The antibody in this tutorial covers a patch of loops and short stretches of strand on a ricin B-related lectin from Cordyceps. The patch includes a tryptophan and a tyrosine, several glycines and many acidic side chains. Every structure here is computed, and every verdict on binding comes from a prediction about the interface rather than from a measurement.

The target sequence is: MTFPDGEFLIRNRASGRCLDVAYMSTEAGGSVIAWEAKSDDEDASNQRWRFEDGQLINCHSGLALCFNQIEGESGATQEERNGSDGQIFEYSDGIIRLASHPEFVVGEWEGDVKIAHDDESDPARRWEC

The starting antibody, a pair of heavy and light variable domains, is: VH: EVQLVQSGAEVKKPGASVKVSCKASGYTFTNYEIYWVRQAPGQGLEWIGEINAQNNYKNFNEKFKSRATLTVDTSTSTAYLELSSLRSEDTAVYYCARLLPKFYWGQGTLVTVSS VL: DIQMTQSPSSLSASVGDRVTITCKASQNIYSRLAWFQQKPGKAPKGLIRSATIWLSGVPSRFSGSGSGTDFTLTISSLQPEDFATYYCQQMYDEPPTFGQGTKVEIK

In silico complex, binder last:
Amino acid sequence: MTFPDGEFLIRNRASGRCLDVAYMSTEAGGSVIAWEAKSDDEDASNQRWRFEDGQLINCHSGLALCFNQIEGESGATQEERNGSDGQIFEYSDGIIRLASHPEFVVGEWEGDVKIAHDDESDPARRWEC
Amino acid sequence: EVQLVQSGAEVKKPGASVKVSCKASGYTFTNYEIYWVRQAPGQGLEWIGEINAQNNYKNFNEKFKSRATLTVDTSTSTAYLELSSLRSEDTAVYYCARLLPKFYWGQGTLVTVSS
Amino acid sequence: DIQMTQSPSSLSASVGDRVTITCKASQNIYSRLAWFQQKPGKAPKGLIRSATIWLSGVPSRFSGSGSGTDFTLTISSLQPEDFATYYCQQMYDEPPTFGQGTKVEIK
């Protein structure tokens, strides 16, 4: 029911795309998008994540998944780990929520990763880990 | 509908500076990076740099890093490229673009540098 | 930086011809390549991403293939609106870099 131990992909139920640090960026402020999964023999570290202290940490950059504005339609970046509300997540029943703002769930539409209010009929707001 | 609308053509002398604007509409400006790319006459596309309007993160092609300045004005949803110490080889069409996850390009701004 | 090299730099073709354009990366970029079309006086338009995936509204006569370092854009039956310059762009690593372009001209 929670995020897995170790390294994992975060794959959208609607599209099959994975959370992806764009262009293998190692820089804070770089975009996090959803993109086609890399094959097993690629360097897929920018699409692999680990869960530590409530944060989703990119295995390539070491930076945390972040929503800098906690409001609907806010987009995803990677940022230095700071423990802000925009970096602390829970996972249950395919839903990734901001732990302190549980009305906001993570979704993906045409590669754009955003937070929004939940919609139980929309698989774009559901993830397999 | 996503649109990137750029400022008009410029004619400059060598040694001057130019500032090109790129006004975004149809999306939340602070959620995406703006890329700047140029195209000299009869030549290909050359990346200049990028700026993230959310957090002001910037990254530059080393060729331009000493002469290029990237800024945003979130109140007007406008990105700016300033290129200083212009030379004749800087004559090009300058584009702003959103390149991920979907591709949107401004219409281009011709900058002509001649004595 | 990852260098992208296209060939040919230009070609002449007739309506109905099959056109093949190649793009070579200076290192393995797996399938992380996009193709763009640019008409004179216009901004580039995306055709294909991830080497083979059509973007919305792109005619099926366009196809992309390849992986690793060698990539191909094919136009199976050239149409009048396809006379343009075509660019590849690697999507693998910062900074994004482009091929120098292939101009497709009317014969």

Residues are numbered sequentially along each chain. Antibody residues are marked heavy or light, and all others belong to the target. Each mutant is compared with the parent sequence, meaning the best design so far.

Heavy Leu99, in CDR-H3, only grazes the target's Tyr23. Does heavy L99T cost us anything in binding? Yes, the prediction is that binding is lost. Threonine grazes Tyr23 too, and light Tyr30 even picks up contacts with Asp41, so the contacts do not explain the drop. Leucine may help support the loop's shape. The parent sequence keeps it.

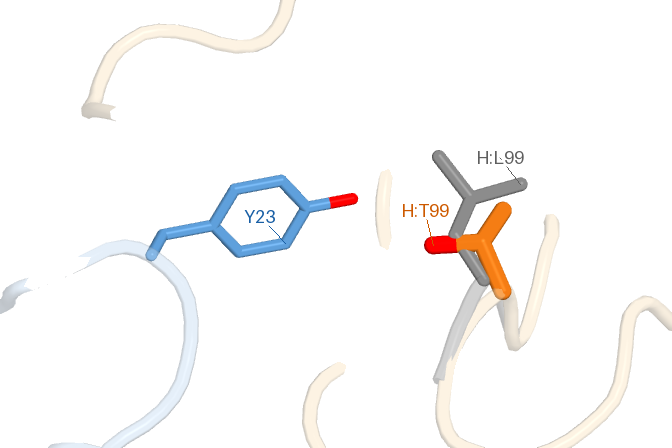
Heavy L99T beside the target's Tyr23, with the old side chain in gray, the new one in orange and target residues in blue. Here and below, any dashes link polar atoms that lie close in one sampled model; the text counts only contacts that most of the models share.

Further along that loop, heavy Pro101 rests against Gly111 and Asp112. How does heavy P101Y affect recognition of the target? Predicted recognition looks essentially the same. Tyrosine hydrogen-bonds to Arg17 and lies against Arg17, Trp35, Glu110 and Gly111. Heavy Leu100 and light Arg49, however, lose their packing on Trp35, among other shifts. The large ring seems to trade contacts with its neighbours for no net gain, and proline stays.

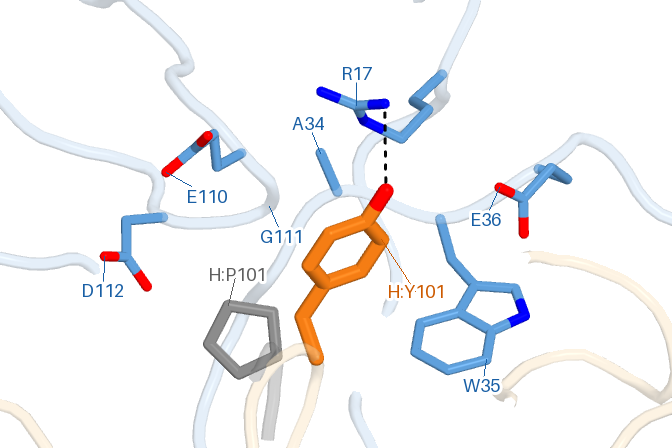
Heavy P101Y with the target's Arg17, Trp35, Glu110, Gly111 and Asp112.

In CDR-L1, light Tyr30 leans on Glu42. Good or bad for binding: light Y30F? Neither, according to the model. Phenylalanine is tyrosine without the hydroxyl, and it meets Glu42 in the same way, which suggests that the hydroxyl adds little. The parent sequence is unchanged.

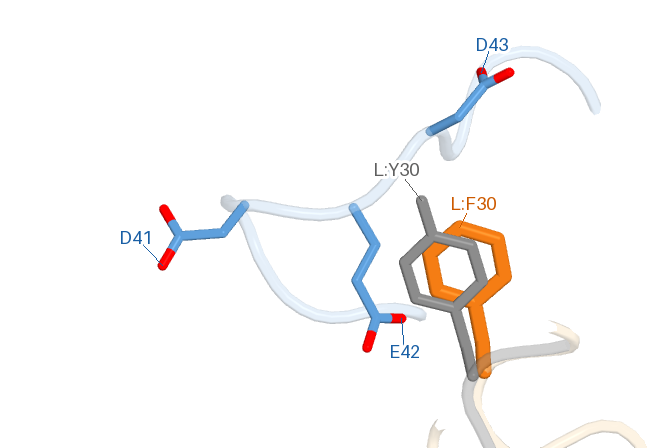
Light Y30F next to the target's Asp41, Glu42 and Asp43.

Light Arg49, a framework residue, lies against Trp35 and forms a salt bridge with Glu36, though it also sits near the positive charge of Arg17. Might light R49L make this a weaker binder? Yes, it is predicted to be weaker. Leucine keeps the Trp35 contact and removes the like-charge pairing, but it cannot form the salt bridge. The attraction to Glu36 apparently outweighs any repulsion from Arg17, and arginine stays.

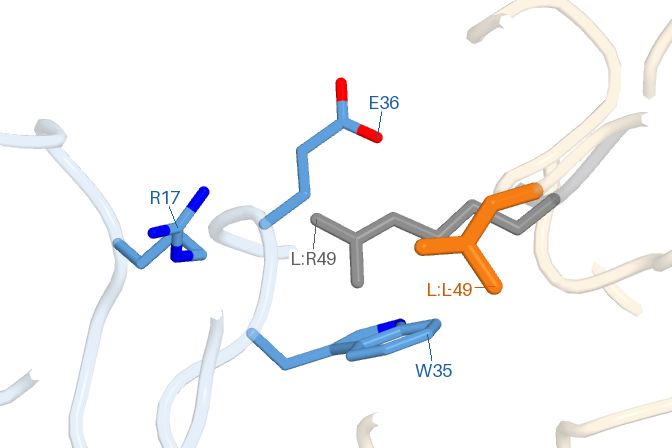
Light R49L with the target's Arg17, Trp35 and Glu36.

Back at light Tyr30, whose ring rests on Glu42, is the light Y30I mutant worse at binding than the parent sequence? Yes, far worse in the prediction. The model cannot place this antibody with confidence, so there are no new contacts to read. Since phenylalanine is tolerated, the position probably needs a flat aromatic ring, which branched isoleucine cannot mimic. The swap is dropped.

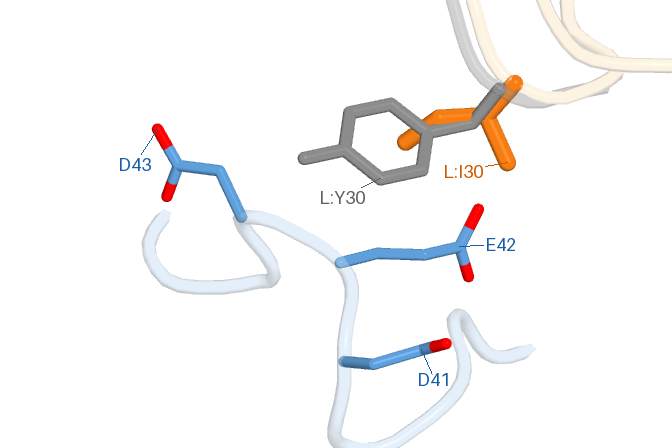
Light Y30I beside the target's Asp41, Glu42 and Asp43.

Light Ser50, in CDR-L2, hydrogen-bonds to both Trp35 and Glu36. Is the light S50R mutant a poorer binder than the parent sequence? Yes, it is expected to be much poorer, and no reliable arrangement of the complex emerges. An arginine near Glu36 looks attractive on charge alone, but a site where tiny serine reaches the target may have no room for so long a side chain. Serine remains.

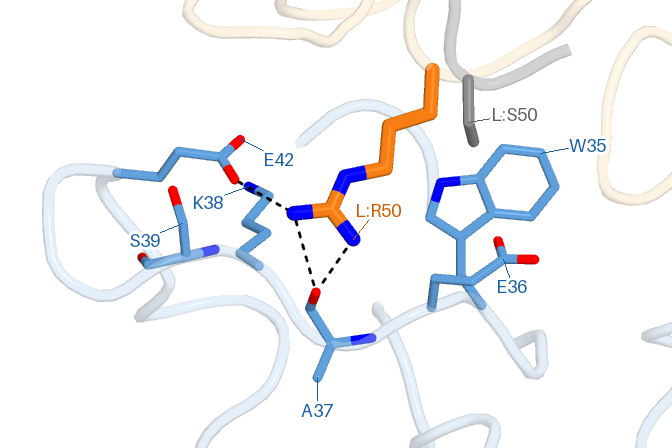
Light S50R near the target's Trp35, Glu36, Lys38 and Glu42.

Heavy Tyr57, in CDR-H2, lies across Glu27 and Gly29. Does heavy Y57K cost us any binding? No, the design gains predicted binding. Lysine still lies along Glu27 and now forms a salt bridge with it, so charge pairing is the likely benefit. The wider interface shifts as well. Heavy Asn31 gains contacts with Ser31 and Thr77, and light Tyr30 with Asp41. Meanwhile heavy Gln54 leaves Asn68, light Ser50 loses its hydrogen bond to Trp35, and light Gln89 loses one to Tyr23. This mutant becomes the parent sequence.

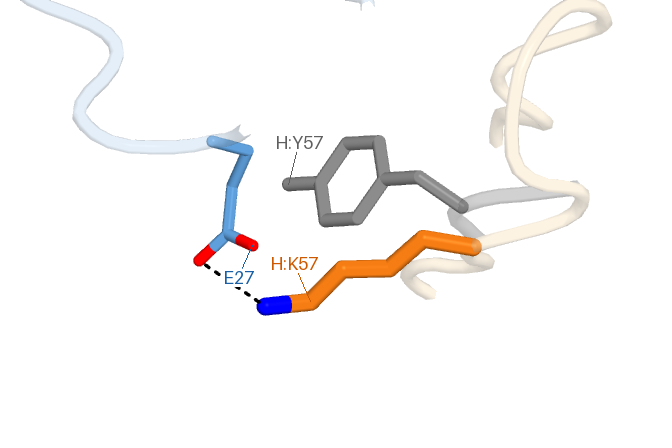
Heavy Y57K at the target's Glu27, with the old binder laid onto the new pose.

In this parent sequence, light Glu94 of CDR-L3 sits against Tyr23. What does light E94N do to recognition of the target? In the model, recognition suffers. Asparagine still touches Tyr23, and heavy Leu100 adds a contact with Ile33, so no lost contact accounts for the result. Glutamate's length or charge may matter in a less direct way, and it is kept.

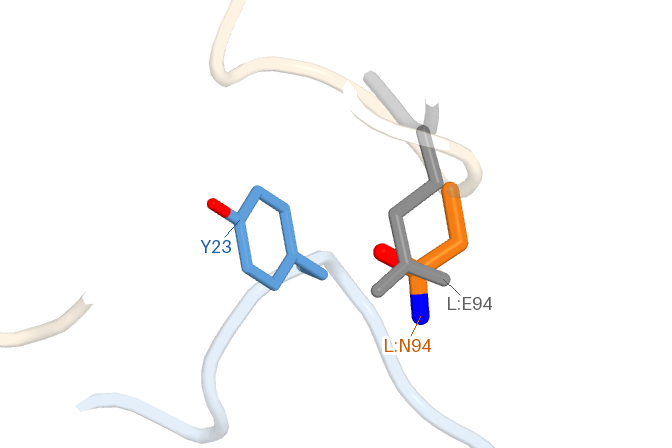
Light E94N against the target's Tyr23.

Light Arg32, in CDR-L1, starts out salt-bridged to Glu42 and close to the positive Lys38, but in the current parent sequence it simply rests on Trp35. Good or bad for binding: light R32Y? Bad, the prediction says. Tyrosine touches both Trp35 and Lys38 but forms no hydrogen bond with either. Extra contact from a bulky ring does not appear to be what this spot rewards, and the swap is set aside.

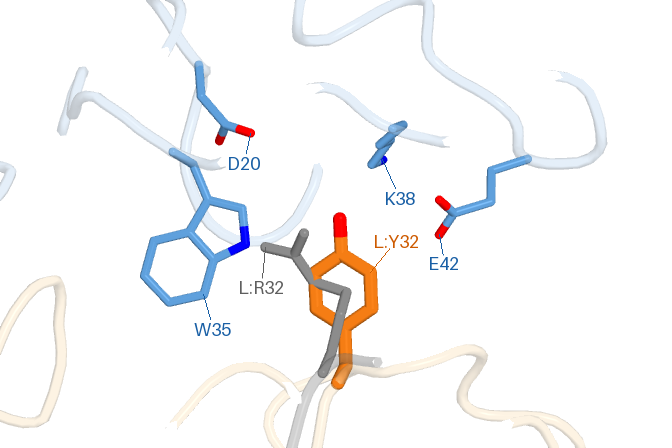
Light R32Y among the target's Asp20, Trp35, Lys38 and Glu42.

Heavy Tyr32, in CDR-H1, hydrogen-bonds to Asp112. Would heavy Y32H weaken the binder? Yes, the computed binding is weaker. Histidine only brushes Ser31 and Asp112, and a new contact between heavy Leu100 and Ile33 does not compensate. The shorter side chain probably cannot span the distance that tyrosine's hydroxyl covers. Tyrosine stays.

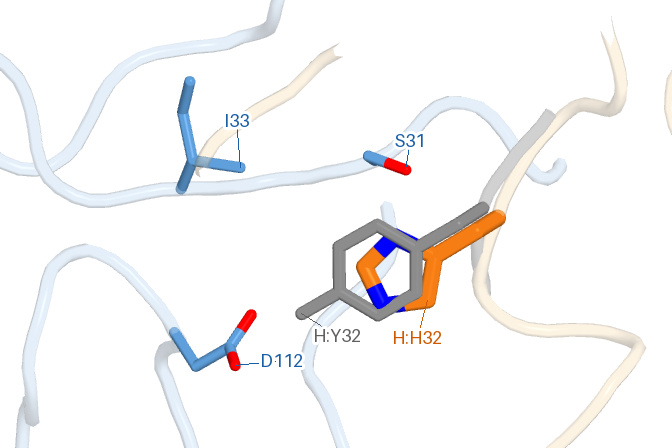
Heavy Y32H with the target's Ser31, Ile33 and Asp112.

Nearby, heavy Thr28 makes only glancing contact with Glu73, Ser74 and Gly75. Is the heavy T28I mutant worse at binding than the parent sequence? Yes, it is modelled as worse. Isoleucine settles against Glu73, and a few contacts appear elsewhere, including a hydrogen bond from heavy Thr30 to Gln69. But heavy Asn31 loses Thr77, and heavy Lys57 no longer packs along Glu27. A hydrophobic side chain may suit this polar loop poorly and nudge the heavy chain out of place. Threonine is retained.

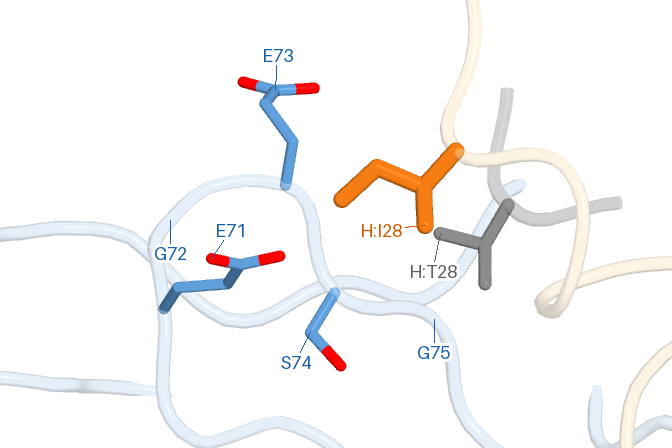
Heavy T28I beside the target's loop from Glu71 to Gly75.

Heavy Gln54, in CDR-H2, now rests on Gly29. Is the heavy Q54D mutant a poorer binder than the parent sequence? Yes, poorer by prediction. Aspartate hydrogen-bonds to Asn68 but brings its negative charge close to Glu79. Elsewhere, light Ser50 regains its bond to Trp35 while heavy Pro101 loses contact with that residue. Repulsion from Glu79 plausibly outweighs the new hydrogen bonds, and the neutral glutamine stays.

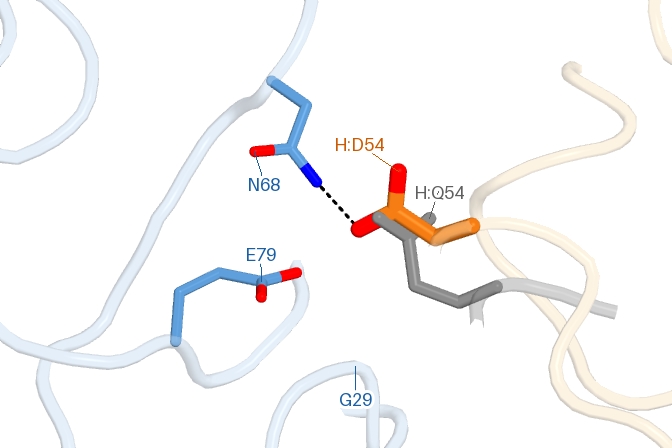
Heavy Q54D with the target's Gly29, Asn68 and Glu79.

Light Arg32 still lies against Trp35. Does light R32E cost us anything in binding? No, predicted binding improves. Glutamate hydrogen-bonds to Trp35, whose ring NH is a natural donor for a carboxylate. The gain comes despite a like charge at nearby Glu42 and the loss of the contact between heavy Asn31 and Thr77. Tyrosine also removes the positive charge here yet fares worse, so the new hydrogen bond, perhaps helped by a negative charge in the vicinity of Lys38, is the likelier explanation. This mutant becomes the parent sequence.

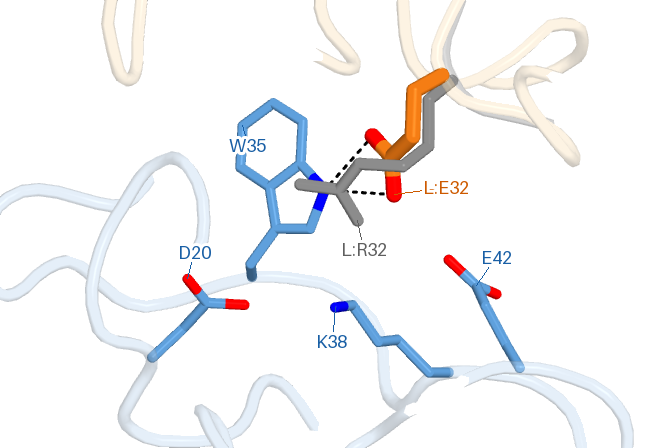
Light R32E among the target's Asp20, Trp35, Lys38 and Glu42.

Light Glu94 continues to rest on Tyr23. With light Glu32 in place, how does light E94N affect recognition? Predicted recognition suffers, this time severely. Asparagine again keeps the Tyr23 contact and heavy Leu100 again reaches Ile33, but heavy Pro101 also comes away from Trp35. That may contribute, though the contacts hardly explain so large a drop. Glutamate is preferred in both backgrounds, and it stays.

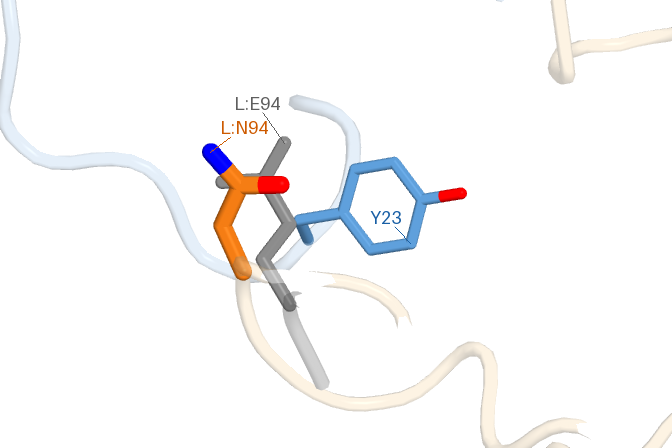
Light E94N with the target's Tyr23.

The best design overall carries heavy Y57K + light R32E. Its predicted binding is far better than that of the starting antibody, and its interface is modelled with confidence.

Its sequence is: VH: EVQLVQSGAEVKKPGASVKVSCKASGYTFTNYEIYWVRQAPGQGLEWIGEINAQNNKKNFNEKFKSRATLTVDTSTSTAYLELSSLRSEDTAVYYCARLLPKFYWGQGTLVTVSS VL: DIQMTQSPSSLSASVGDRVTITCKASQNIYSELAWFQQKPGKAPKGLIRSATIWLSGVPSRFSGSGSGTDFTLTISSLQPEDFATYYCQQMYDEPPTFGQGTKVEIK

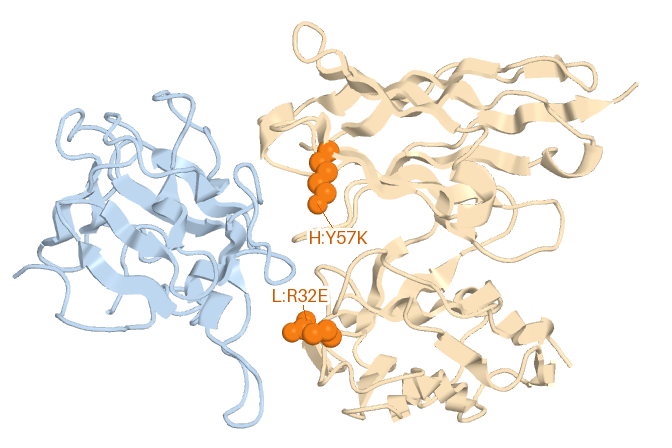
The whole final complex, with the target in pale blue, the antibody in pale orange and the side chains that differ from the start as orange spheres.

What does this target want from a binder? The predictions favor close cover of its two aromatic residues. Heavy Leu100, heavy Pro101, light Arg49 and light Met91 gather around Trp35, with light Glu32 supplying a hydrogen-bond acceptor, while heavy Leu100 and light Glu94 lie against Tyr23.

Around that centre, the predictions favor positive side chains that meet specific acids: heavy Lys57 with Glu27 and light Arg49 with Glu36. The final model also pairs heavy Lys102 with Glu110 and heavy Arg98 with Asp112, though no swap tests those two. Heavy position 32 does better with tyrosine's reach to Asp112, light position 30 with an aromatic ring, and light position 50 with a small hydrogen-bonding side chain. Heavy Leu99 and light Glu94 are worth keeping even though their contacts look modest.

The predictions argue against an acid at heavy position 54 near Glu79, isoleucine at heavy position 28 or light position 30, tyrosine at light position 32, and a long arginine at light position 50. Above all, they favor matching each side chain to its immediate neighbours: even on this acidic surface, one modelled gain comes from adding a lysine and the other from replacing an arginine with glutamate.